A phenylalanine, the first of an adjacent pair where a glycine-rich loop turns into a helix, marks the site on this target, a hydrophobic surface binding protein from Helotiales. The binder is a helical minibinder of 78 residues. All structures and binding outcomes here are computed predictions, and none is measured.

Target sequence: MVAIKNIFCFITAVTAATIYQRTPATILTDITTIDTNVNALTKAVDNYNGGFFDLLTVSSAESTLETSIKNAATDTANTSPLSSADSTNILNAINHLIPDIQQALDALVAKKTTFANAGVASTVEGDLANLKKETDTFGKNLLAISSSDVEPKLSATLSTIDNDFTNAEAAF

Starting binder: SEILIRLLRNDLYAMKDEEGLTDEEIEYIVSESVKAVDEIEEEDDDDDDDAELLFRILKKVEEIVKRLIKKFREEKAQ

Modelled complex:
């Protein structure tokens, strides 16, 4: 009775921990989702001309992007250390994000006055800070599980993204 | 905020002919939107940041606008 009871409690606890274990494929899917949401944000911002309803489109795209970055950070925190091959695949996926991230940040900066006229410039500045914070968390979690041969390249790539956010924040 | 309501009013008047709205209908939509914004700000958790509050306001107002425009069209079709 006691051994069976302890086995059920152990199995339940192990099952819960195992269910939350993620794979490198999950992280790659998360990066693809982030890229889709980055490009949707760029489109929403490019189409924004200062109105109420277009502002909802921008706000929705930002919220969706922020959630996808948080999900990626969580999934990465629950992933075992990566092989060199998986680390390389993830580095390549992050490198493909860089131009799309820069494009979204440039779009936001280009619309600074439009956001100010709508009364939301400080809110957009806060969005940039939140996106940067969540991106830094995701990057930190990736570095913690990356293989030693990939880690320096990944760190440099993540520093480039962080600098792009810092530059955009400074423009606001 | 007063700026957001002004932007809403401007957008509604810009779409007035396309949606078949009267001035009275537009001002009713604006009035109901103001009430909803006030309720959201009173219910709001002080821990929410400005971006989350903004998103909730914009989303709720859009729902009100869609609902009331649909209601007005149905009333005119009867």
């Amino acid at each position: 009775m006691v051994a069976i009871k302890n086995i059920f409690c152990f199995i339940t606890a192990v099952t819960a921990a195992t269910i939350y274990q993620r794979t490198p494929a999950t992280i790659l899917t998360d990066i693809t989702t982030i890229d889709t949401n980055v490009n949707a944000l760029t489109k929403a911002v490019d189409n924004y001309n200062g109105g109420f309803f277009d502002l909802l489109t921008v706000s929705s795209a930002e919220s969706t992007l922020e959630t996808s970055i948080k999900n990626a950070a969580t999934d990465t925190a629950n992933t075992s250390p990566l092989s060199s091959a998986d680390s390389t695949n993830i580095l390549n996926a992050i490198n493909h994000l860089i131009p799309d991230i820069q494009q979204a940040l440039d779009a936001l900066v280009a619309k600074k006055t439009t956001f100010a006229n709508a009364g939301v410039a400080s809110t957009v500045e806060g969005d940039l800070a939140n996106l940067k914070k969540e991106t830094d968390t995701f990057g930190k979690n990736l570095l913690a599980i990356s293989s030693s041969d990939v880690e320096p390249k990944l760190s440099a790539t993540l520093s480039t993204i962080d600098n792009d956010f810092t530059n955009a924040e400074a423009a606001f | 905020s007063e700026i957001l309501i002004r932007l809403l009013r401007n957008d509604l008047y810009a779409m007035k002919d396309e949606e078949g709205l009267t001035d009275e209908e537009i001002e009713y939509i604006v009035s109901e939107s103001v009430k909803a914004v006030d309720e959201i700000e009173e219910e709001d958790d002080d821990d929410d940041d400005d971006a989350e509050l903004l998103f909730r306001i914009l989303k709720k107002v859009e729902e009100i606008v869609k609902r009331l425009i649909k209601k007005f069209r149905e009333e005119k079709a009867q």

In the starting model, the binder's first helix lays Ile3, Leu7, Leu8 and Asp11 against a patch formed by target Gly51, Phe52, Phe53, Ala118 and Gly119. Its third helix brings Leu58, Val61 and Val65 to the same phenylalanine pair, with Leu54, Phe55 and Glu62 covering neighbouring surface. This binder is the working design until a variant improves on it.

The first design changes binder Asp11 to Tyr, and following this change the target is predicted to be bound far worse than by the working design. Asp11 rests against target Gly51 and Phe53 and hydrogen bonds to the backbone of Phe52 and Phe53. With tyrosine, the binder cannot be placed reliably. A plausible reading is that the small carboxylate suits the exposed backbone amides at the start of the target helix, where a bulky ring cannot replace it.

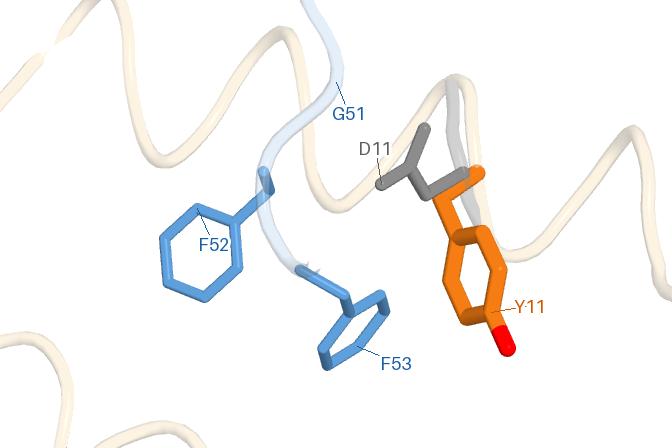
Binder Asp11 to Tyr, overlaid on the earlier pose, with the old side chain gray, the new one orange, and target Gly51, Phe52 and Phe53 blue. Each close-up shows one of several predicted models, with close polar atoms joined by dashes; only those that persist from model to model count as bonds in the text.

After binder Asp11 to Phe together with Ala51 to His, the binder is expected to bind far more loosely. No dependable arrangement of the complex emerges. Phenylalanine has no side-chain oxygen to take over the aspartate's hydrogen bonds, while histidine adds bulk where Ala51 only grazes target Ser59, Thr123 and Asp127. The tyrosine result makes position 11 a suspect, but this pair does not separate the two effects.

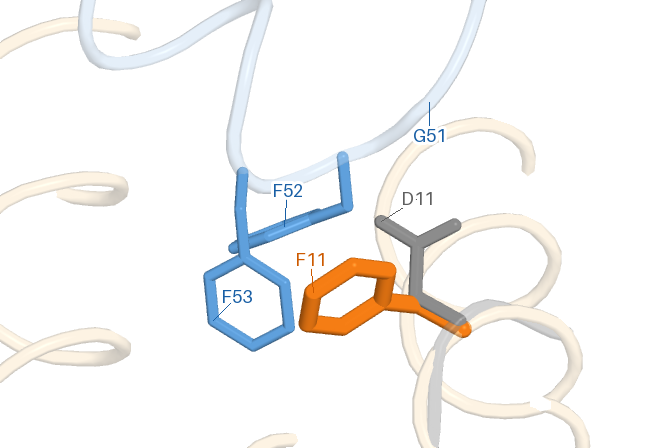
Binder Asp11 to Phe, overlaid on the earlier pose beside target Gly51, Phe52 and Phe53.

For binder Leu7 to Phe with Leu8 to Trp, the computed outcome is a far looser binder than the working design. Both leucines lie against target Phe52, with Leu7 also reaching Ala118 and Leu8 reaching Phe53. The variant has no trustworthy placement. Two larger rings may crowd the target's phenylalanines, although either change alone could be responsible.

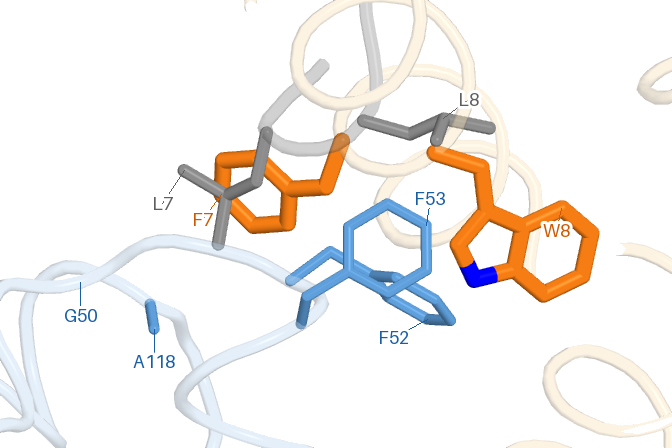
Binder Leu7 to Phe and Leu8 to Trp, with target Gly50, Phe52, Phe53 and Ala118.

Following binder Asp11 to Thr, the target is predicted to be held far less well, and the model settles on no reliable pose. Threonine is small and polar, so excess bulk cannot explain every loss at this position. Its short, neutral, branched side chain probably cannot reproduce the aspartate's bonds to the backbone of target Phe52 and Phe53.

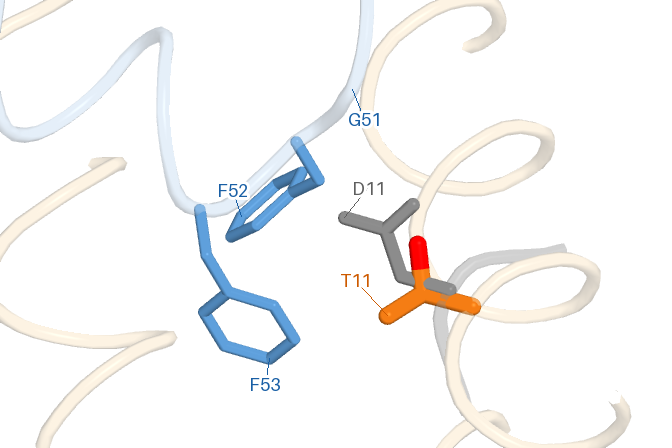
Binder Asp11 to Thr, superimposed on the earlier pose near target Gly51, Phe52 and Phe53.

After binder Asp11 to Met, modelled binding is far weaker, again without a convincing placement. Methionine is flexible and could in principle lie along target Phe53, but it is a poor hydrogen bond partner. Aromatic, small polar and flexible nonpolar replacements all fare alike, which suggests that the carboxylate's bonds to the backbone are what matters. The working design keeps Asp11.

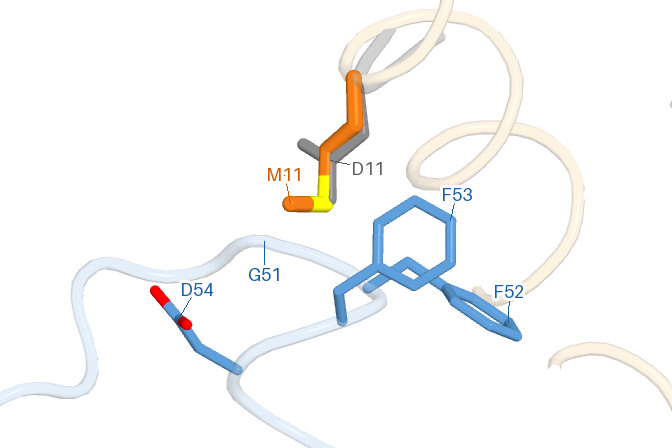
Binder Asp11 to Met, overlaid on the earlier pose with target Gly51, Phe52, Phe53 and Asp54.

Binder Leu4 to Val with Leu58 to Lys gives a design predicted to be far looser than the working design. The binder adopts a different pose. Leu58 sits among target Phe52, Leu55 and Leu56, whereas Lys58 meets Phe53 and Leu56. Val4 contacts target Phe52, which Leu4 only brushes. The cost of putting a charge in a nonpolar cluster could explain the shift, though the valine's share is unknown.

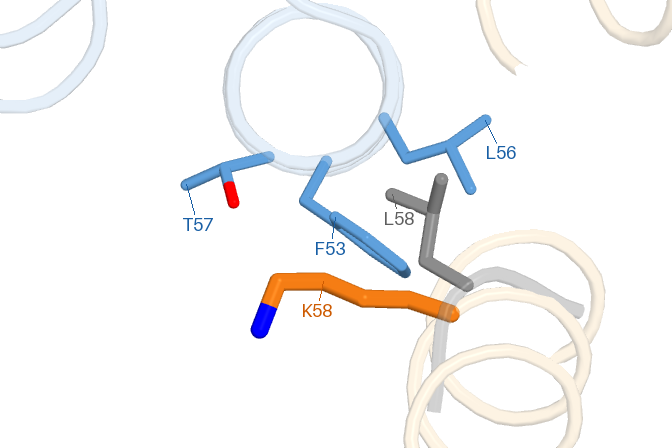
Binder Leu58 to Lys, with the old binder overlaid on the new pose beside target Phe53, Leu56 and Thr57.

Following binder Leu7 to Asn, the target is predicted to be bound better than by the working design. The leucine's packing against target Phe52 and Ala118 gives way to a hydrogen bond with the backbone of Gly50. Elsewhere, binder Leu4 now settles on target Phe52, and binder Leu54 on target Leu55. Glycine leaves its backbone accessible, so an amide may anchor this loop while letting the nearby leucines seat more closely. Asn7 is carried forward.

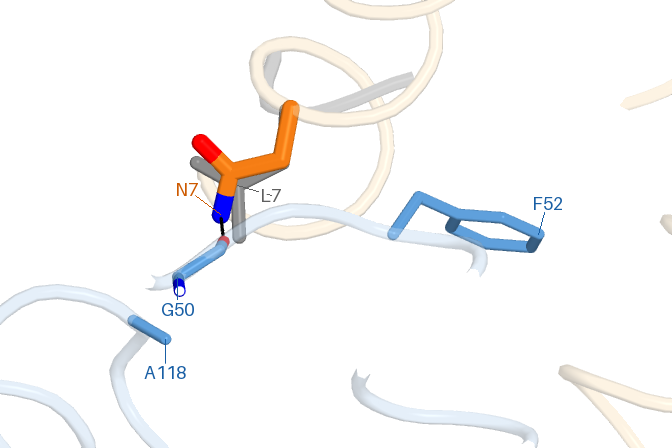
Binder Leu7 to Asn, with target Gly50, Phe52 and Ala118.

After binder Glu62 to Phe, the binder is expected to bind about as before. Glu62 leans on target Leu56, and the phenylalanine keeps that contact while adding Phe53. The extra nonpolar contact brings no clear gain, for reasons the contacts do not reveal. Glu62 stays.

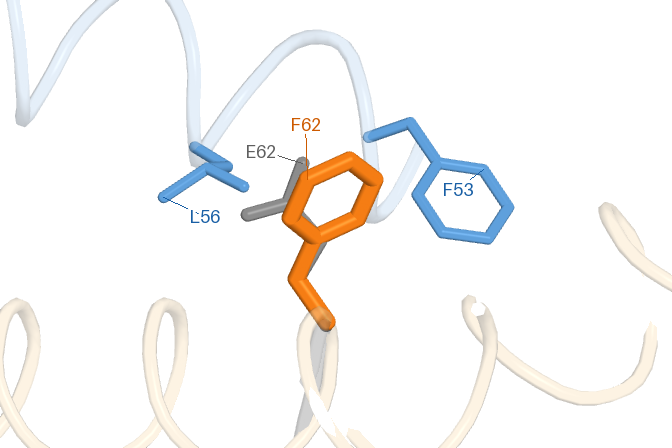
Binder Glu62 to Phe, with target Phe53 and Leu56.

For binder Leu54 to Ile with Leu58 to Val, the prediction is a far looser binder than the working design. Leu54 touches target Leu55, Val120 and Thr123, but Ile54 retains only Thr123. Val58 keeps the partners of Leu58, while binder Phe55 loses target Leu56 and Ser60. Both replacements branch close to the backbone and favor helices less than leucine does, so they may disturb how the third helix seats. Neither is tested alone, and both leucines stay.

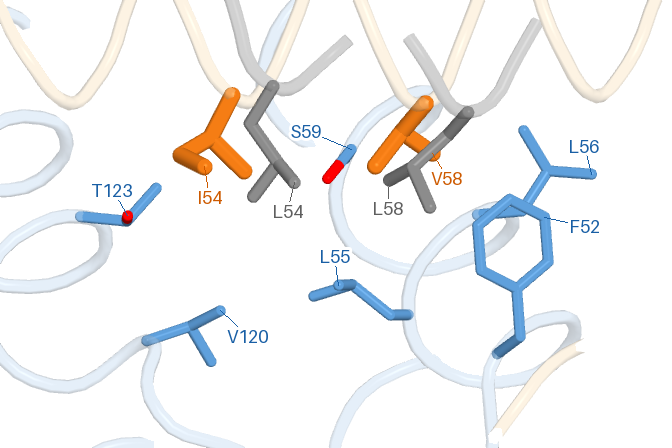
Binder Leu54 to Ile and Leu58 to Val, with target Phe52, Leu55, Leu56, Ser59, Val120 and Thr123.

Following binder Leu8 to Met, the target is predicted to be bound less well than by the working design. Leu8 spans target Phe52 and Phe53, while methionine contacts only Phe52. The forked end of leucine appears better shaped to engage both rings than an unbranched chain, and Leu8 is retained.

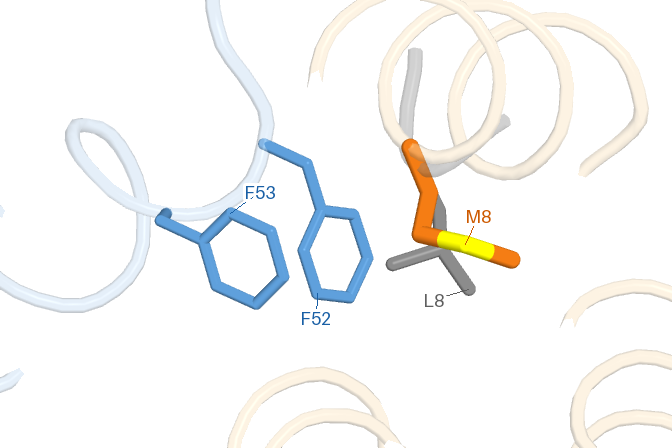
Binder Leu8 to Met, with target Phe52 and Phe53.

After binder Phe55 to Tyr, computed binding is about the same. Phe55 lies across target Leu56, Ser59, Ser60 and Ser63, and tyrosine keeps all but Ser63. This serine-rich surface seems to tolerate the added hydroxyl, but no new hydrogen bond appears. The working design is unchanged.

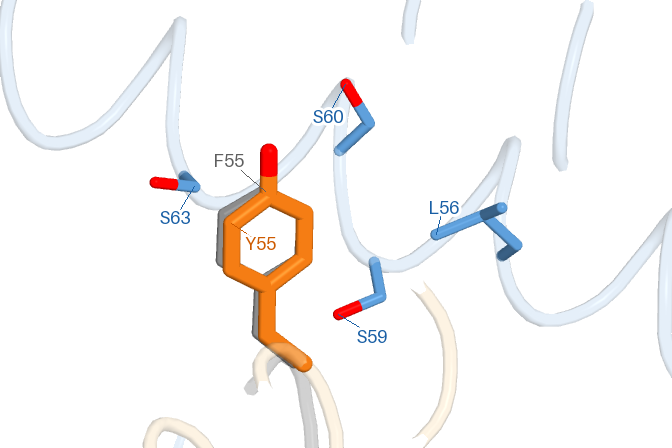
Binder Phe55 to Tyr, with target Leu56, Ser59, Ser60 and Ser63.

Binder Phe55 to Leu with Ile57 to Lys yields a design predicted to bind tighter than the working design. The new leucine keeps target Ser59 and Ser60 but gives up Leu56 and Ser63, and position 57 has no lasting contact with the target before or after. The contacts therefore do not explain the gain. Leucine may fit more easily, or lysine may suit the helix better than isoleucine, but neither can be credited alone. Both changes are carried forward.

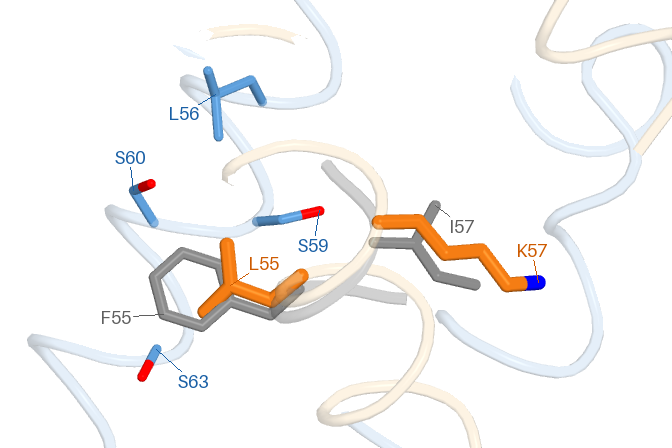
Binder Phe55 to Leu and Ile57 to Lys, with target Leu56, Ser59, Ser60 and Ser63.

Following binder Tyr28 to Glu and Ala51 to Ser, the target is expected to be bound about as well as by the working design. Position 28, on the second helix, makes no steady contact in either form. Ala51 only skims target Thr123 and Asp127, whereas Ser51 hydrogen bonds to Asp127. Meanwhile, binder Leu54 loses target Val120. The gain and loss may offset each other, or both may be small. Neither change is kept.

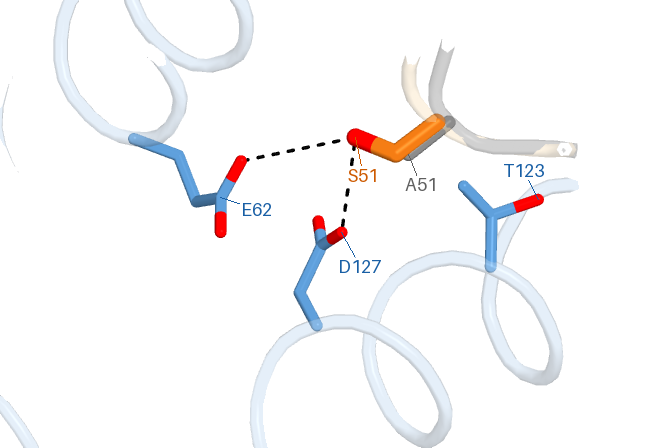
Binder Ala51 to Ser, with target Glu62, Thr123 and Asp127.

After binder Ala51 to Ser with Glu62 to Phe, predicted binding stays about level. Ser51 again bonds to target Asp127, and Phe62 again adds target Phe53 to its contact with Leu56. No contact is lost elsewhere this time, which suggests that these additions are worth little. The serine may simply trade a bond to water for one to the target. The working design stands.

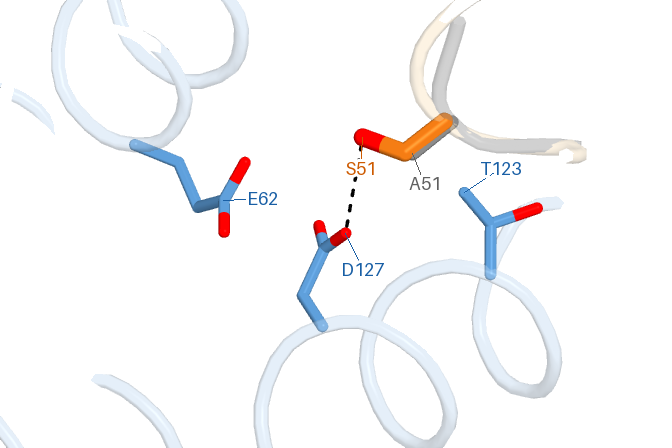
Binder Ala51 to Ser, shown beside target Glu62, Thr123 and Asp127.

For binder Lys70 to Glu, the modelled outcome is on par with the working design. Neither side chain makes steady contact with the target from this position late in the third helix, which probably explains why reversing the charge matters so little. Lys70 remains.

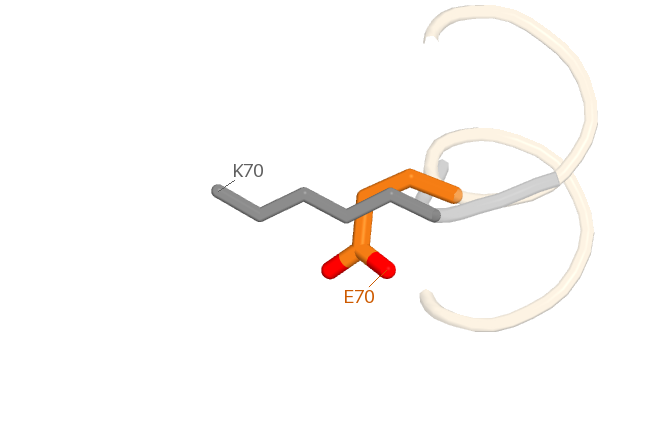
Binder Lys70 to Glu, with no target residue near enough to be drawn.

The best design overall carries Leu7 to Asn, Phe55 to Leu and Ile57 to Lys. It is predicted to bind far better than the starting binder, and its interface is modelled with confidence.

Final binder: SEILIRNLRNDLYAMKDEEGLTDEEIEYIVSESVKAVDEIEEEDDDDDDDAELLLRKLKKVEEIVKRLIKKFREEKAQ

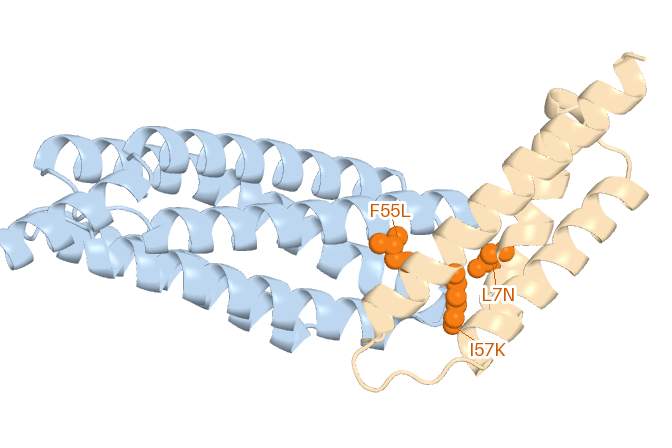
The whole final complex, with the target pale blue, the binder pale orange, and the side chains that differ from the start as orange spheres.

The predictions favor a binder that surrounds target Phe52 and Phe53 with aliphatic side chains and meets the adjoining backbone with short polar ones. On the binder's first helix, that means aspartate at 11 for the backbone of both phenylalanines, asparagine at 7 for the backbone of target Gly50, and leucine at 8 across both rings. Binder Leu4 and Asn7 also rest on Phe52 in the final model. On the third helix, the predictions favor leucines at 54 and 58, which together cover target Phe52, Leu55, Leu56 and Val120. Binder Val61 and Val65 complete the packing around the rings, though neither is varied. Leucine at binder position 55 is favored in combination with lysine at 57.

The predictions argue against replacing binder Asp11, putting methionine at 8, or enlarging 7 and 8 together into aromatics. They also disfavor the pair of isoleucine at 54 and valine at 58, and the pair of valine at 4 and lysine at 58. Binder positions 28, 51, 62 and 70 tolerate glutamate, serine, phenylalanine and glutamate respectively, with no predicted gain even where a contact is added.